Substitutions in a nanobody against WhiA

The target was the DNA-binding protein WhiA.

Target sequence: MTVMTSTDSPPGDTAAAELSAALREAGLPVGATSSTEEHVQLERLEAADARQLARLIRTGTKRTLKAARALREICEAYRIDLPELRVRQGRITLGACRLDDAVRLARLLGASSPGADVPAATAVRDLLAQAFPAGTGGGALRVSVREGEPDVVELGAVDARTARRLIGALRF

Starting nanobody, numbered sequentially rather than by an antibody scheme: QLQLVESGGGLVQAGGSMRLSCAASGSSDDDASGWHRQAPGKQRELVAAIIAGRPKYDDSVKGRFTISRDNTKNTVYLQMNSLKVEDTAVYYCARLDLDDDFEIYWGQGTQVTVSS

Predicted complex (target, then binder):
Amino acid sequence: MTVMTSTDSPPGDTAAAELSAALREAGLPVGATSSTEEHVQLERLEAADARQLARLIRTGTKRTLKAARALREICEAYRIDLPELRVRQGRITLGACRLDDAVRLARLLGASSPGADVPAATAVRDLLAQAFPAGTGGGALRVSVREGEPDVVELGAVDARTARRLIGALRF
Amino acid sequence: QLQLVESGGGLVQAGGSMRLSCAASGSSDDDASGWHRQAPGKQRELVAAIIAGRPKYDDSVKGRFTISRDNTKNTVYLQMNSLKVEDTAVYYCARLDLDDDFEIYWGQGTQVTVSS
């Protein structure tokens, strides 16, 4: 038997409020309302407002794509392979990272060398969880271990600001 | 366009002190800034950086050099104490624009000469 909570707002109401706030911050005189529990209705846009909205979306997408490209290039220069690196939903997915590459990343962020042997995935997770905020001025990274995959750590995703701070840490 | 102006270099006796300054025109956003140096016949190398307010140093200068930033003047400083002859180099201010283009902007370089 499924337990339903009645205290949550419908997804459409939450999304409409969020979109309306973003449009207001952008100076666009356009609102959004929920039309069903799962759908949002955007008010009619004047053509000039639609063009402004398109420019804002392109600018935000361009900045995130630039950060992802720069991060890929820097990691490649340090021989750190991030094959799953991509932009998704305004964030930069870093994905799976081989243990030896993850140790190299941690060293670049200021961690002590763990000796000759590559540590187990849980030790690498803990090393990065400490080194990443220290090296990026408080940037967040949620590192995890996948059961049954002892040769990688999961780096998750970061927002564009955290990616930029990582780029700074690696360039200097 | 970001422009960097270095000042403060020159001749100093070993054991002495000197402060380098790097003033930036343009963006004052949360940048990564630093100092690199290049001695004759050597590769340019990092000396110190400050990223989101956190300094980091090359081991050869740790404890002797201090990097700092004055955000109201958009200026980065390198305080160099207990100078050694091997610190002789051209010092370059660098700033990475973290918001838009991720390019490193370099100053023109300032000579620091430490005499024995």
């Amino acid at each position: 038997m499924t337990v339903m909570t009645s205290t949550d707002s419908p997804p459409g109401d939450t999304a409409a409020a969020e979109l309306s706030a973003a449009l207001r911050e952008a100076g666009l005189p356009v609102g959004a309302t929920s039309s069903t529990e799962e759908h949002v209705q955007l008010e009619r846009l004047e053509a000039a407002d639609a063009r402004q909205l398109a420019r804002l979306i392109r600018t935000g997408t361009k900045r995130t794509l630039k950060a992802a490209r720069a991060l890929r290039e820097i990691c490649e220069a340090y021989r750190i392979d991030l094959p799953e690196l991509r932009v998704r939903q305004g964030r930069i997915t870093l994905g799976a990272c081989r243990l030896d590459d993850a140790v190299r990343l941690a060293r670049l962020l200021g961690a002590s060398s763990p000796g000759a042997d590559v540590p187990a995935a849980t030790a690498v997770r803990d090393l990065l969880a400490q080194a990443f905020p220290a090296g990026t001025g408080g940037g967040a990274l949620r590192v995890s271990v996948r059961e049954g995959e002892p040769d990688v750590v999961e780096l998750g995703a970061v927002d564009a600001r955290t990616a930029r701070r990582l780029i700074g840490a690696l360039r200097f | 366009q970001l422009q960097l102006v270095e000042s403060g270099g020159g001749l100093v006796q070993a054991g002495g002190s000197m402060r380098l300054s790097c003033a930036a025109s343009g963006s004052s956003d949360d940048d990564a800034s630093g100092w690199h140096r290049q001695a004759p016949g050597k590769q340019r190398e990092l000396v110190a950086a400050i990223i989101a307010g956190r300094p980091k140093y090359d081991d050869s200068v740790k404890g002797r050099f201090t990097i700092s930033r004055d955000n109201t003047k958009n200026t980065v400083y390198l305080q160099m104490n207990s100078l050694k002859v091997e610190d002789t180099a051209v010092y370059y201010c660098a700033r990475l624009d973290l918001d838009d283009d991720f390019e490193i902007y370099w100053g023109q370089g300032t000579q620091v000469t430490v005499s024995s």

All structures and outcomes here were predicted, not measured, and real binding may differ.

Trial 1. Lys56Leu replaced a CDR2 lysine that hydrogen-bonded to the target backbone at Ala169 and Phe172 and lay against Phe172. Predicted binding was worse than that of the starting design, which remained the reference, the best design so far. The variant could not be placed reliably, but leucine's side chain cannot form those hydrogen bonds, which may explain the loss.

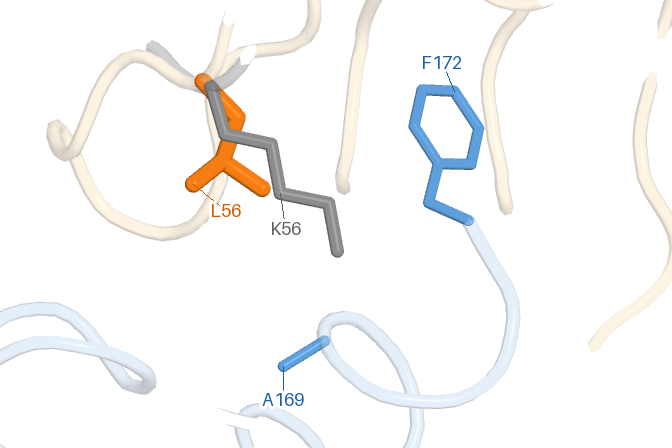
Lys56Leu, with the old side chain in gray, the new one in orange, and target Ala169 and Phe172 in blue. These views use one predicted model apiece and draw its polar contacts as dashes; the text goes by what most predictions agree on, which may be fewer bonds.

Trial 2. Ala32Val enlarged a CDR1 residue that touched the target's terminal Phe172. Predicted affinity went up, and the variant became the reference. Valine kept that contact and also reached Gly168 in the adjoining target helix. Its two extra methyl groups probably filled space left open by glycine's lack of a side chain.

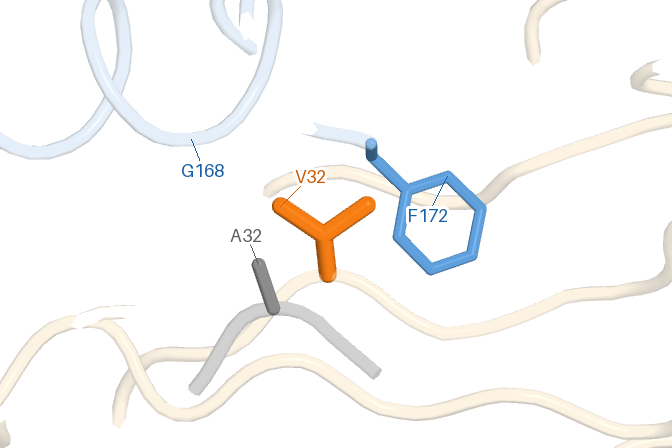
Ala32Val beside target Gly168 and Phe172.

Trial 3. Ile51Glu/Leu98Tyr changed a CDR2 isoleucine that touched target Thr136, Gly137, Arg165 and Ala169, and a CDR3 leucine resting on target Arg164 and Arg165. The pair produced weaker predicted binding and was dropped. Glutamate only grazed Arg165, tyrosine kept just Arg164, and binder Asp30 traded two salt bridges for one. Lost packing was a plausible cause, though this trial could not separate the substitutions.

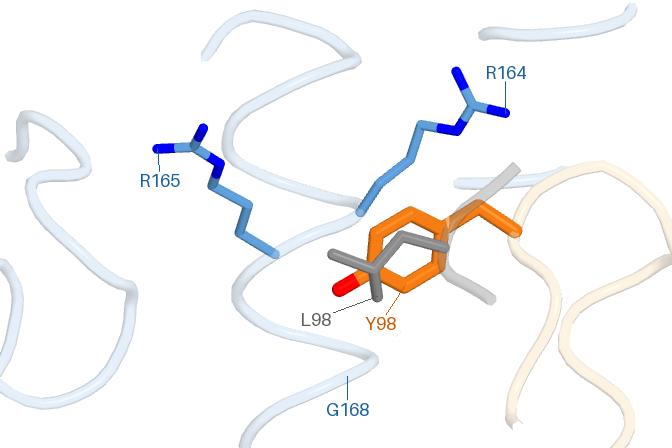
Leu98Tyr with target Arg164, Arg165 and Gly168.

Trial 4. Ile51Leu/Ile104Thr altered the same CDR2 isoleucine and a CDR3 residue that merely brushed target Arg171 and Phe172. Carrying both, the binder was predicted to bind better and became the reference. Leucine lay against target Thr136 and Arg165, while threonine made no lasting contact. Binder Asp100 also took over from Asp99 in pairing with target Arg63. Neither substitution could be credited alone.

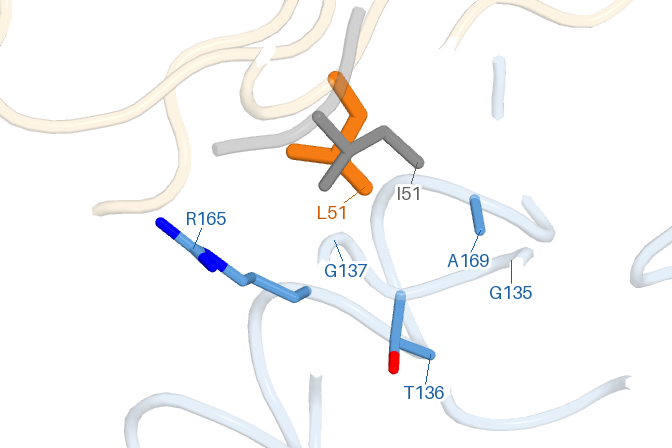
Ile51Leu with target Gly135, Thr136, Gly137, Arg165 and Ala169.

Trial 5. Asp99Tyr put an aromatic ring in place of a CDR3 acid in marginal contact with target Arg164. The computed effect on binding was strongly unfavorable, so aspartate stayed. Tyrosine met target Arg63 and hydrogen-bonded to it through its own backbone, but binder His36 lost its hydrogen bond to target Phe172. Removing negative charge near two arginines may have outweighed the new contacts.

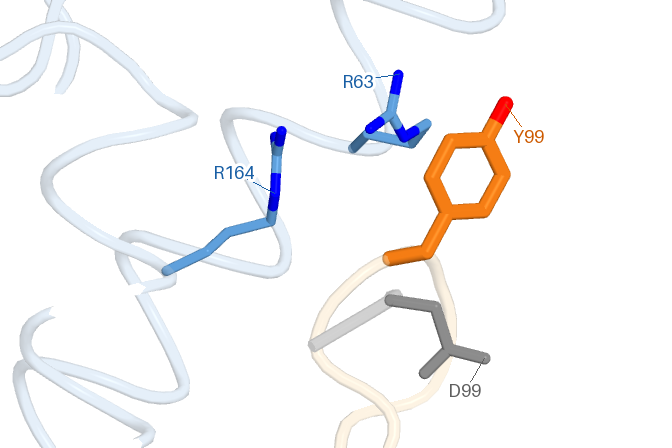
Asp99Tyr near target Arg63 and Arg164.

Trial 6. Leu96Asn introduced an amide where a CDR3 leucine covered target Gly168 and Phe172. This variant's interface was predicted to bind far worse, and leucine was retained. Asparagine touched only Phe172, and binder His36 lost its hold on that residue. A shorter, polar side chain probably suited this nonpolar patch poorly, since burying an amide costs it hydrogen bonds with water.

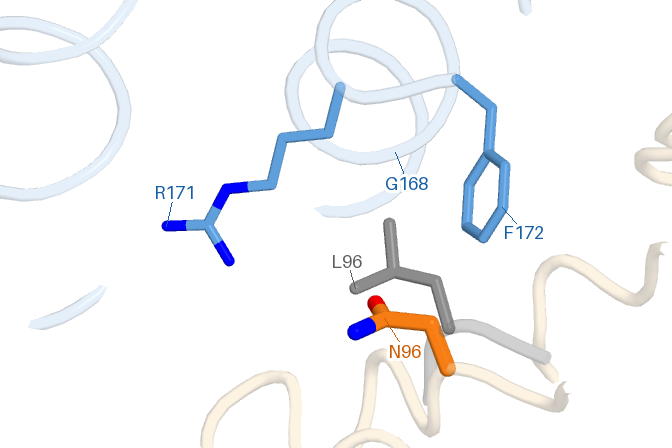
Leu96Asn with target Gly168, Arg171 and Phe172.

Trial 7. Arg54Leu replaced a CDR2 arginine lying along target Ala134 and Gly137, where a helix gave way to a loop. Modelled binding was far worse than that of the reference, which stood. Leucine kept Gly137 but lost Ala134. Its branched shape may have covered this shallow surface less well than arginine's long chain and flat tip.

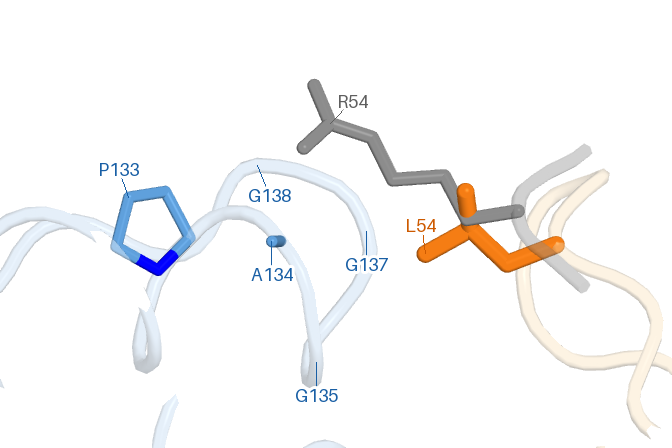
Arg54Leu with target Pro133, Ala134, Gly135, Gly137 and Gly138.

Trial 8. Leu98Gln placed a polar group where CDR3 met the target's helical Arg164 and Arg165. Predicted affinity fell sharply, and the substitution was discarded. Glutamine contacted only Arg164, and binder His36 separated from target Phe172. Arginine has a hydrocarbon stem beneath its charge, and leucine probably fitted those stems better.

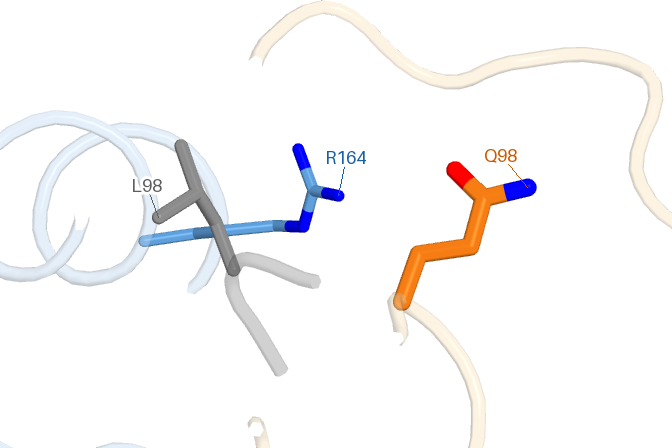
Leu98Gln near target Arg164, with the old binder laid onto the new pose.

Trial 9. Phe102Glu exchanged a CDR3 ring seated against target Arg164, Ile167 and Arg171 for an acid. It produced much weaker predicted binding and was not kept. Glutamate formed a salt bridge with Arg171 but gave up the ring's packing, while binder Asp100 parted from target Arg63. The new charge pair apparently could not replace broad nonpolar contact with the helix.

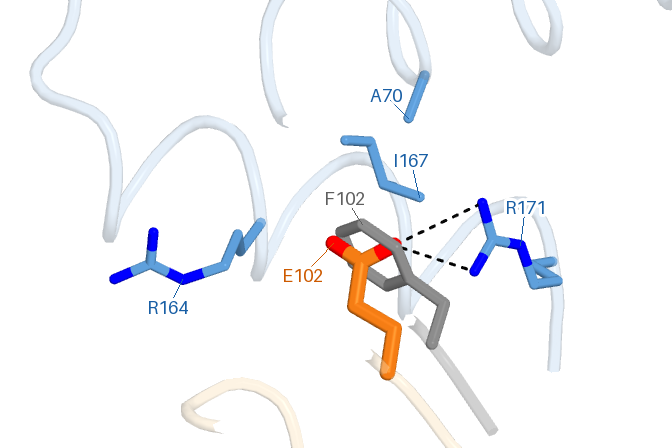
Phe102Glu with target Ala70, Arg164, Ile167 and Arg171.

Trial 10. Phe102Trp enlarged that same ring over target Arg164, Ile167 and Arg171. Carrying tryptophan, the binder was expected to bind much like the reference, so phenylalanine stayed. Tryptophan preserved all three contacts, reached target Ala67 and Ala70, and hydrogen-bonded to the Arg164 backbone. Binder Leu98, however, lost its packing against Arg164, which may have offset those additions.

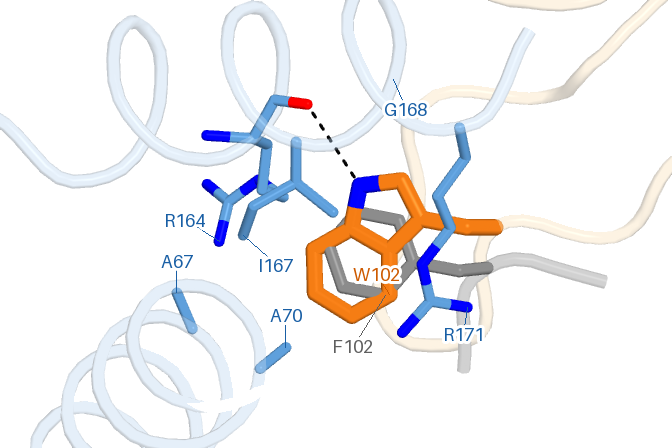
Phe102Trp with target Ala67, Ala70, Arg164, Ile167, Gly168 and Arg171.

Trial 11. Leu98Trp brought a double ring to the CDR3 site against target Arg164 and Arg165. Its predicted effect on binding was strongly unfavorable, leaving the reference unchanged. Tryptophan touched target Arg63, Ala160, Arg161 and Arg164, but Arg165 lost contacts with binder positions 30, 51 and 98. The bulk seemed to disturb the fit around that arginine.

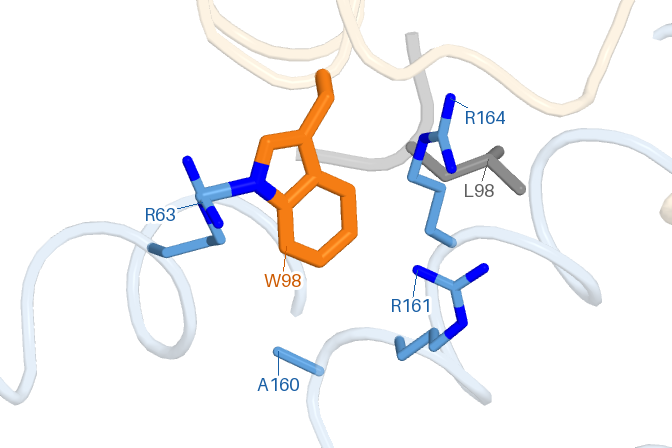
Leu98Trp with target Arg63, Ala160, Arg161 and Arg164, the old binder overlaid on the new pose.

Trial 12. Leu98Tyr, now made alone, replaced the leucine spanning target Arg164 and Arg165. The interface was computed to bind far worse, and the variant was set aside. Tyrosine held only Arg164, and binder His36 and Lys56 lost hydrogen bonds to the target backbone. As with glutamine and tryptophan, losing Arg165 suggested that this site needed leucine's compact, nonpolar shape.

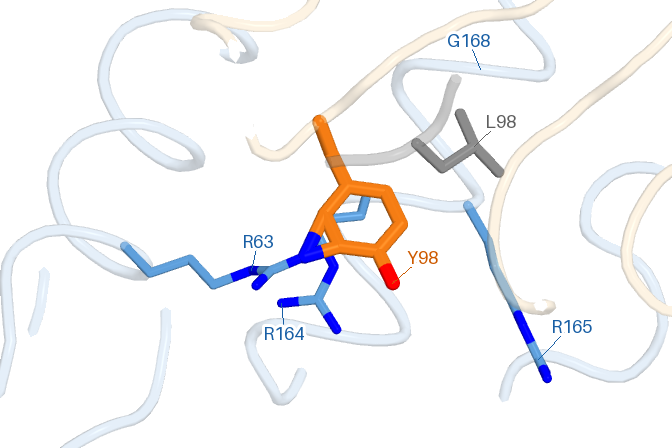
Leu98Tyr with target Arg63, Arg164, Arg165 and Gly168.

Trial 13. Arg54Phe put a ring where the CDR2 arginine touched target Ala134 and Gly137. Predicted binding was better than that of the reference, and this variant took its place. Phenylalanine kept both contacts and added target Gly138. Glycines leave the backbone accessible to a flat ring, and the contrast with leucine suggested that shape mattered more than hydrophobicity alone.

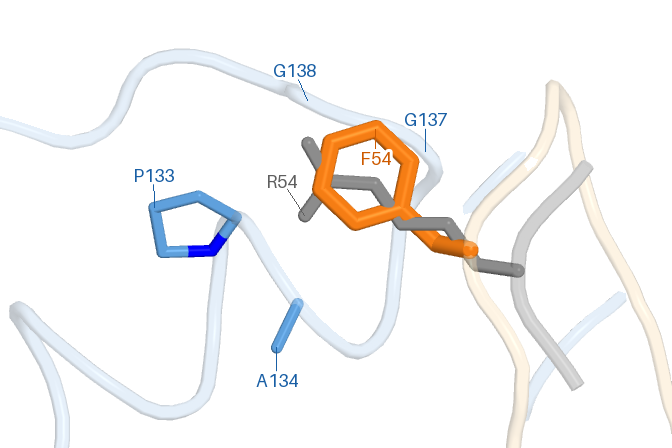
Arg54Phe with target Pro133, Ala134, Gly137 and Gly138.

Trial 14. Leu98Tyr was made on the new reference, where leucine leaned on target Arg165 and its backbone hydrogen-bonded to target Arg164. Predicted affinity dropped steeply, so leucine remained. The binder shifted, with tyrosine contacting Arg164 and bonding to its backbone. Binder Asp30 lost its salt bridge to Arg165, and Phe54 left target Ala134. Accommodating the ring probably disrupted the wider interface.

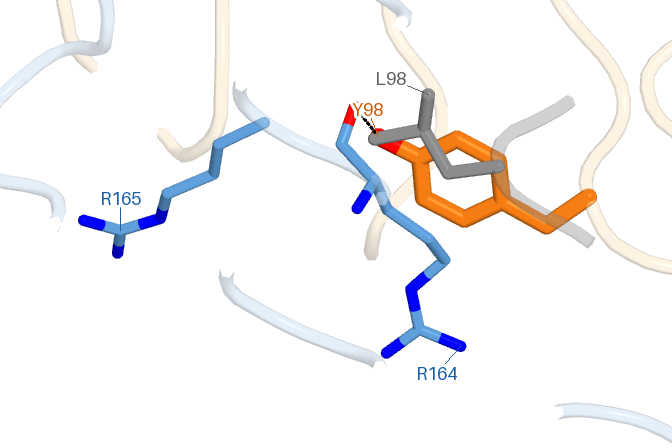
Leu98Tyr with target Arg164 and Arg165, the old binder superimposed on the new pose.

Trial 15. Ser33Met lengthened a CDR1 residue that scarcely reached target Phe172. It left predicted binding essentially unaltered and was not carried forward. Methionine made the same glancing contact, suggesting that the extra length was not directed into the interface.

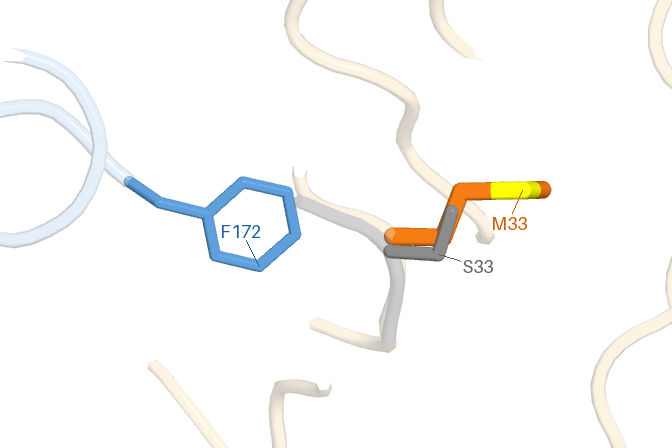
Ser33Met near target Phe172.

Trial 16. Val32Ile added one carbon to the CDR1 side chain against target Gly168 and Phe172. With isoleucine, the binder was predicted to bind like the reference, which kept valine. Isoleucine retained Phe172 but not Gly168, so valine apparently already supplied the useful bulk.

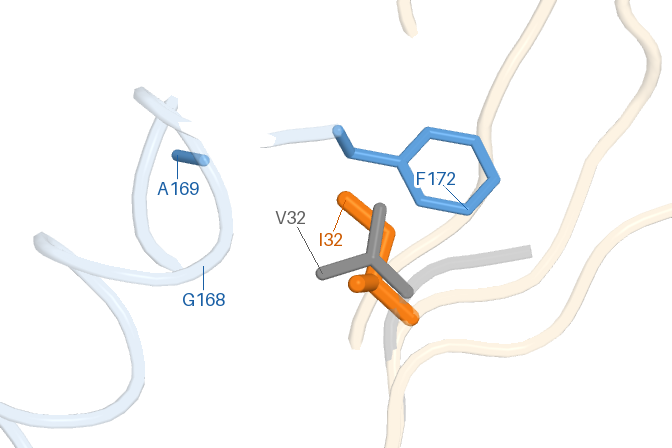
Val32Ile with target Gly168, Ala169 and Phe172.

Trial 17. Asp30Gly removed a CDR1 side chain that rested against target Arg165 and formed a salt bridge with it. The modelled effect on binding was unfavorable, and aspartate was kept. Glycine had no stable contact, and the backbone of binder Leu98 lost its hydrogen bond to target Arg164. Both the missing charge pair and a more flexible loop could have contributed.

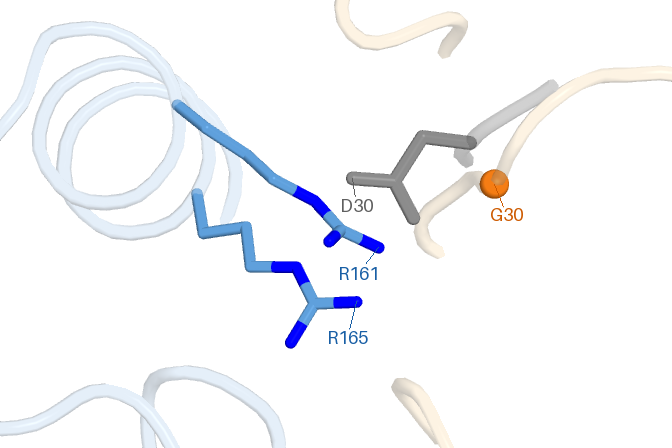
Asp30Gly near target Arg161 and Arg165.

Trial 18. Phe54Tyr added a hydroxyl to the CDR2 ring covering target Ala134, Gly137 and Gly138. The interface was predicted to bind about the same, and phenylalanine stayed. Tyrosine touched the same residues, implying that the ring supplied the useful contact and the hydroxyl added little.

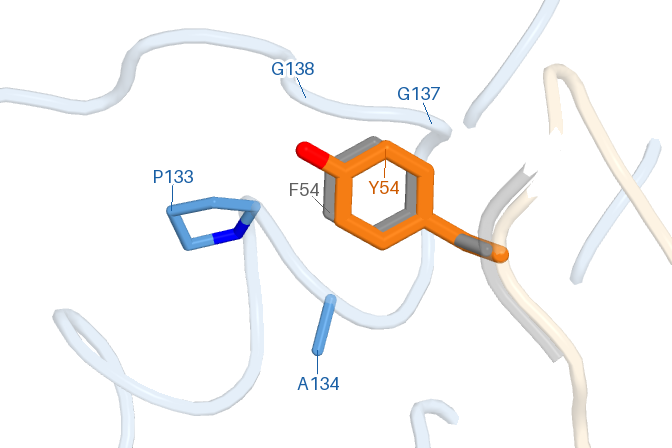
Phe54Tyr with target Pro133, Ala134, Gly137 and Gly138.

The best design overall was the reference from trial 13, carrying Ala32Val/Ile51Leu/Arg54Phe/Ile104Thr. It was predicted to bind far better than the start, and its interface was modelled with confidence.

Final sequence: QLQLVESGGGLVQAGGSMRLSCAASGSSDDDVSGWHRQAPGKQRELVAAILAGFPKYDDSVKGRFTISRDNTKNTVYLQMNSLKVEDTAVYYCARLDLDDDFETYWGQGTQVTVSS

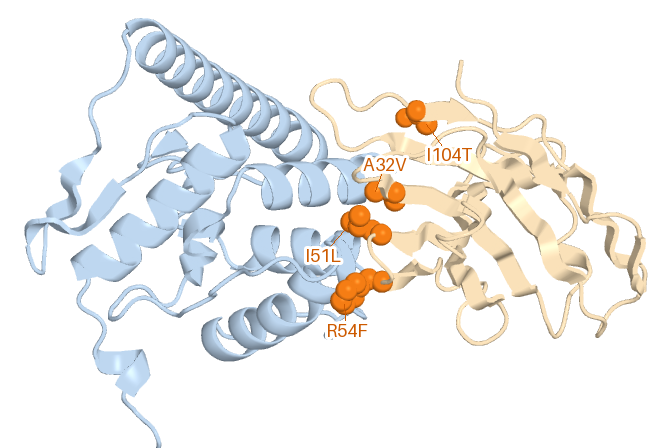
The final complex, with the target in pale blue, the binder in pale orange, and side chains that differ from the start as orange spheres.

The predictions favored a largely nonpolar cradle for target Phe172, formed by binder Val32, His36, Leu46, Ala49, Ala94 and Leu96. Valine or isoleucine served at position 32, and leucine was strongly preferred to asparagine at 96. Along the target helix from Arg164 to Arg171, they favored leucine at binder position 98 and an aromatic ring at 102. The target stretch from Ala134 to Gly138 suited phenylalanine or tyrosine at binder position 54, with Leu51 alongside.

Around this core, the favored design paired binder Asp30, Asp100 and Asp101 with target Arg165, Arg63 and Lys66, respectively. It also kept Asp99 near the target's arginines and Lys56 hydrogen-bonded to the backbone of target Leu108. The predictions argued against leucine at binder positions 54 or 56, glutamine or bulky rings at 98, glutamate at 102, and giving up the acids at 30 or 99. A new salt bridge or a larger side chain tended not to pay when it displaced existing packing.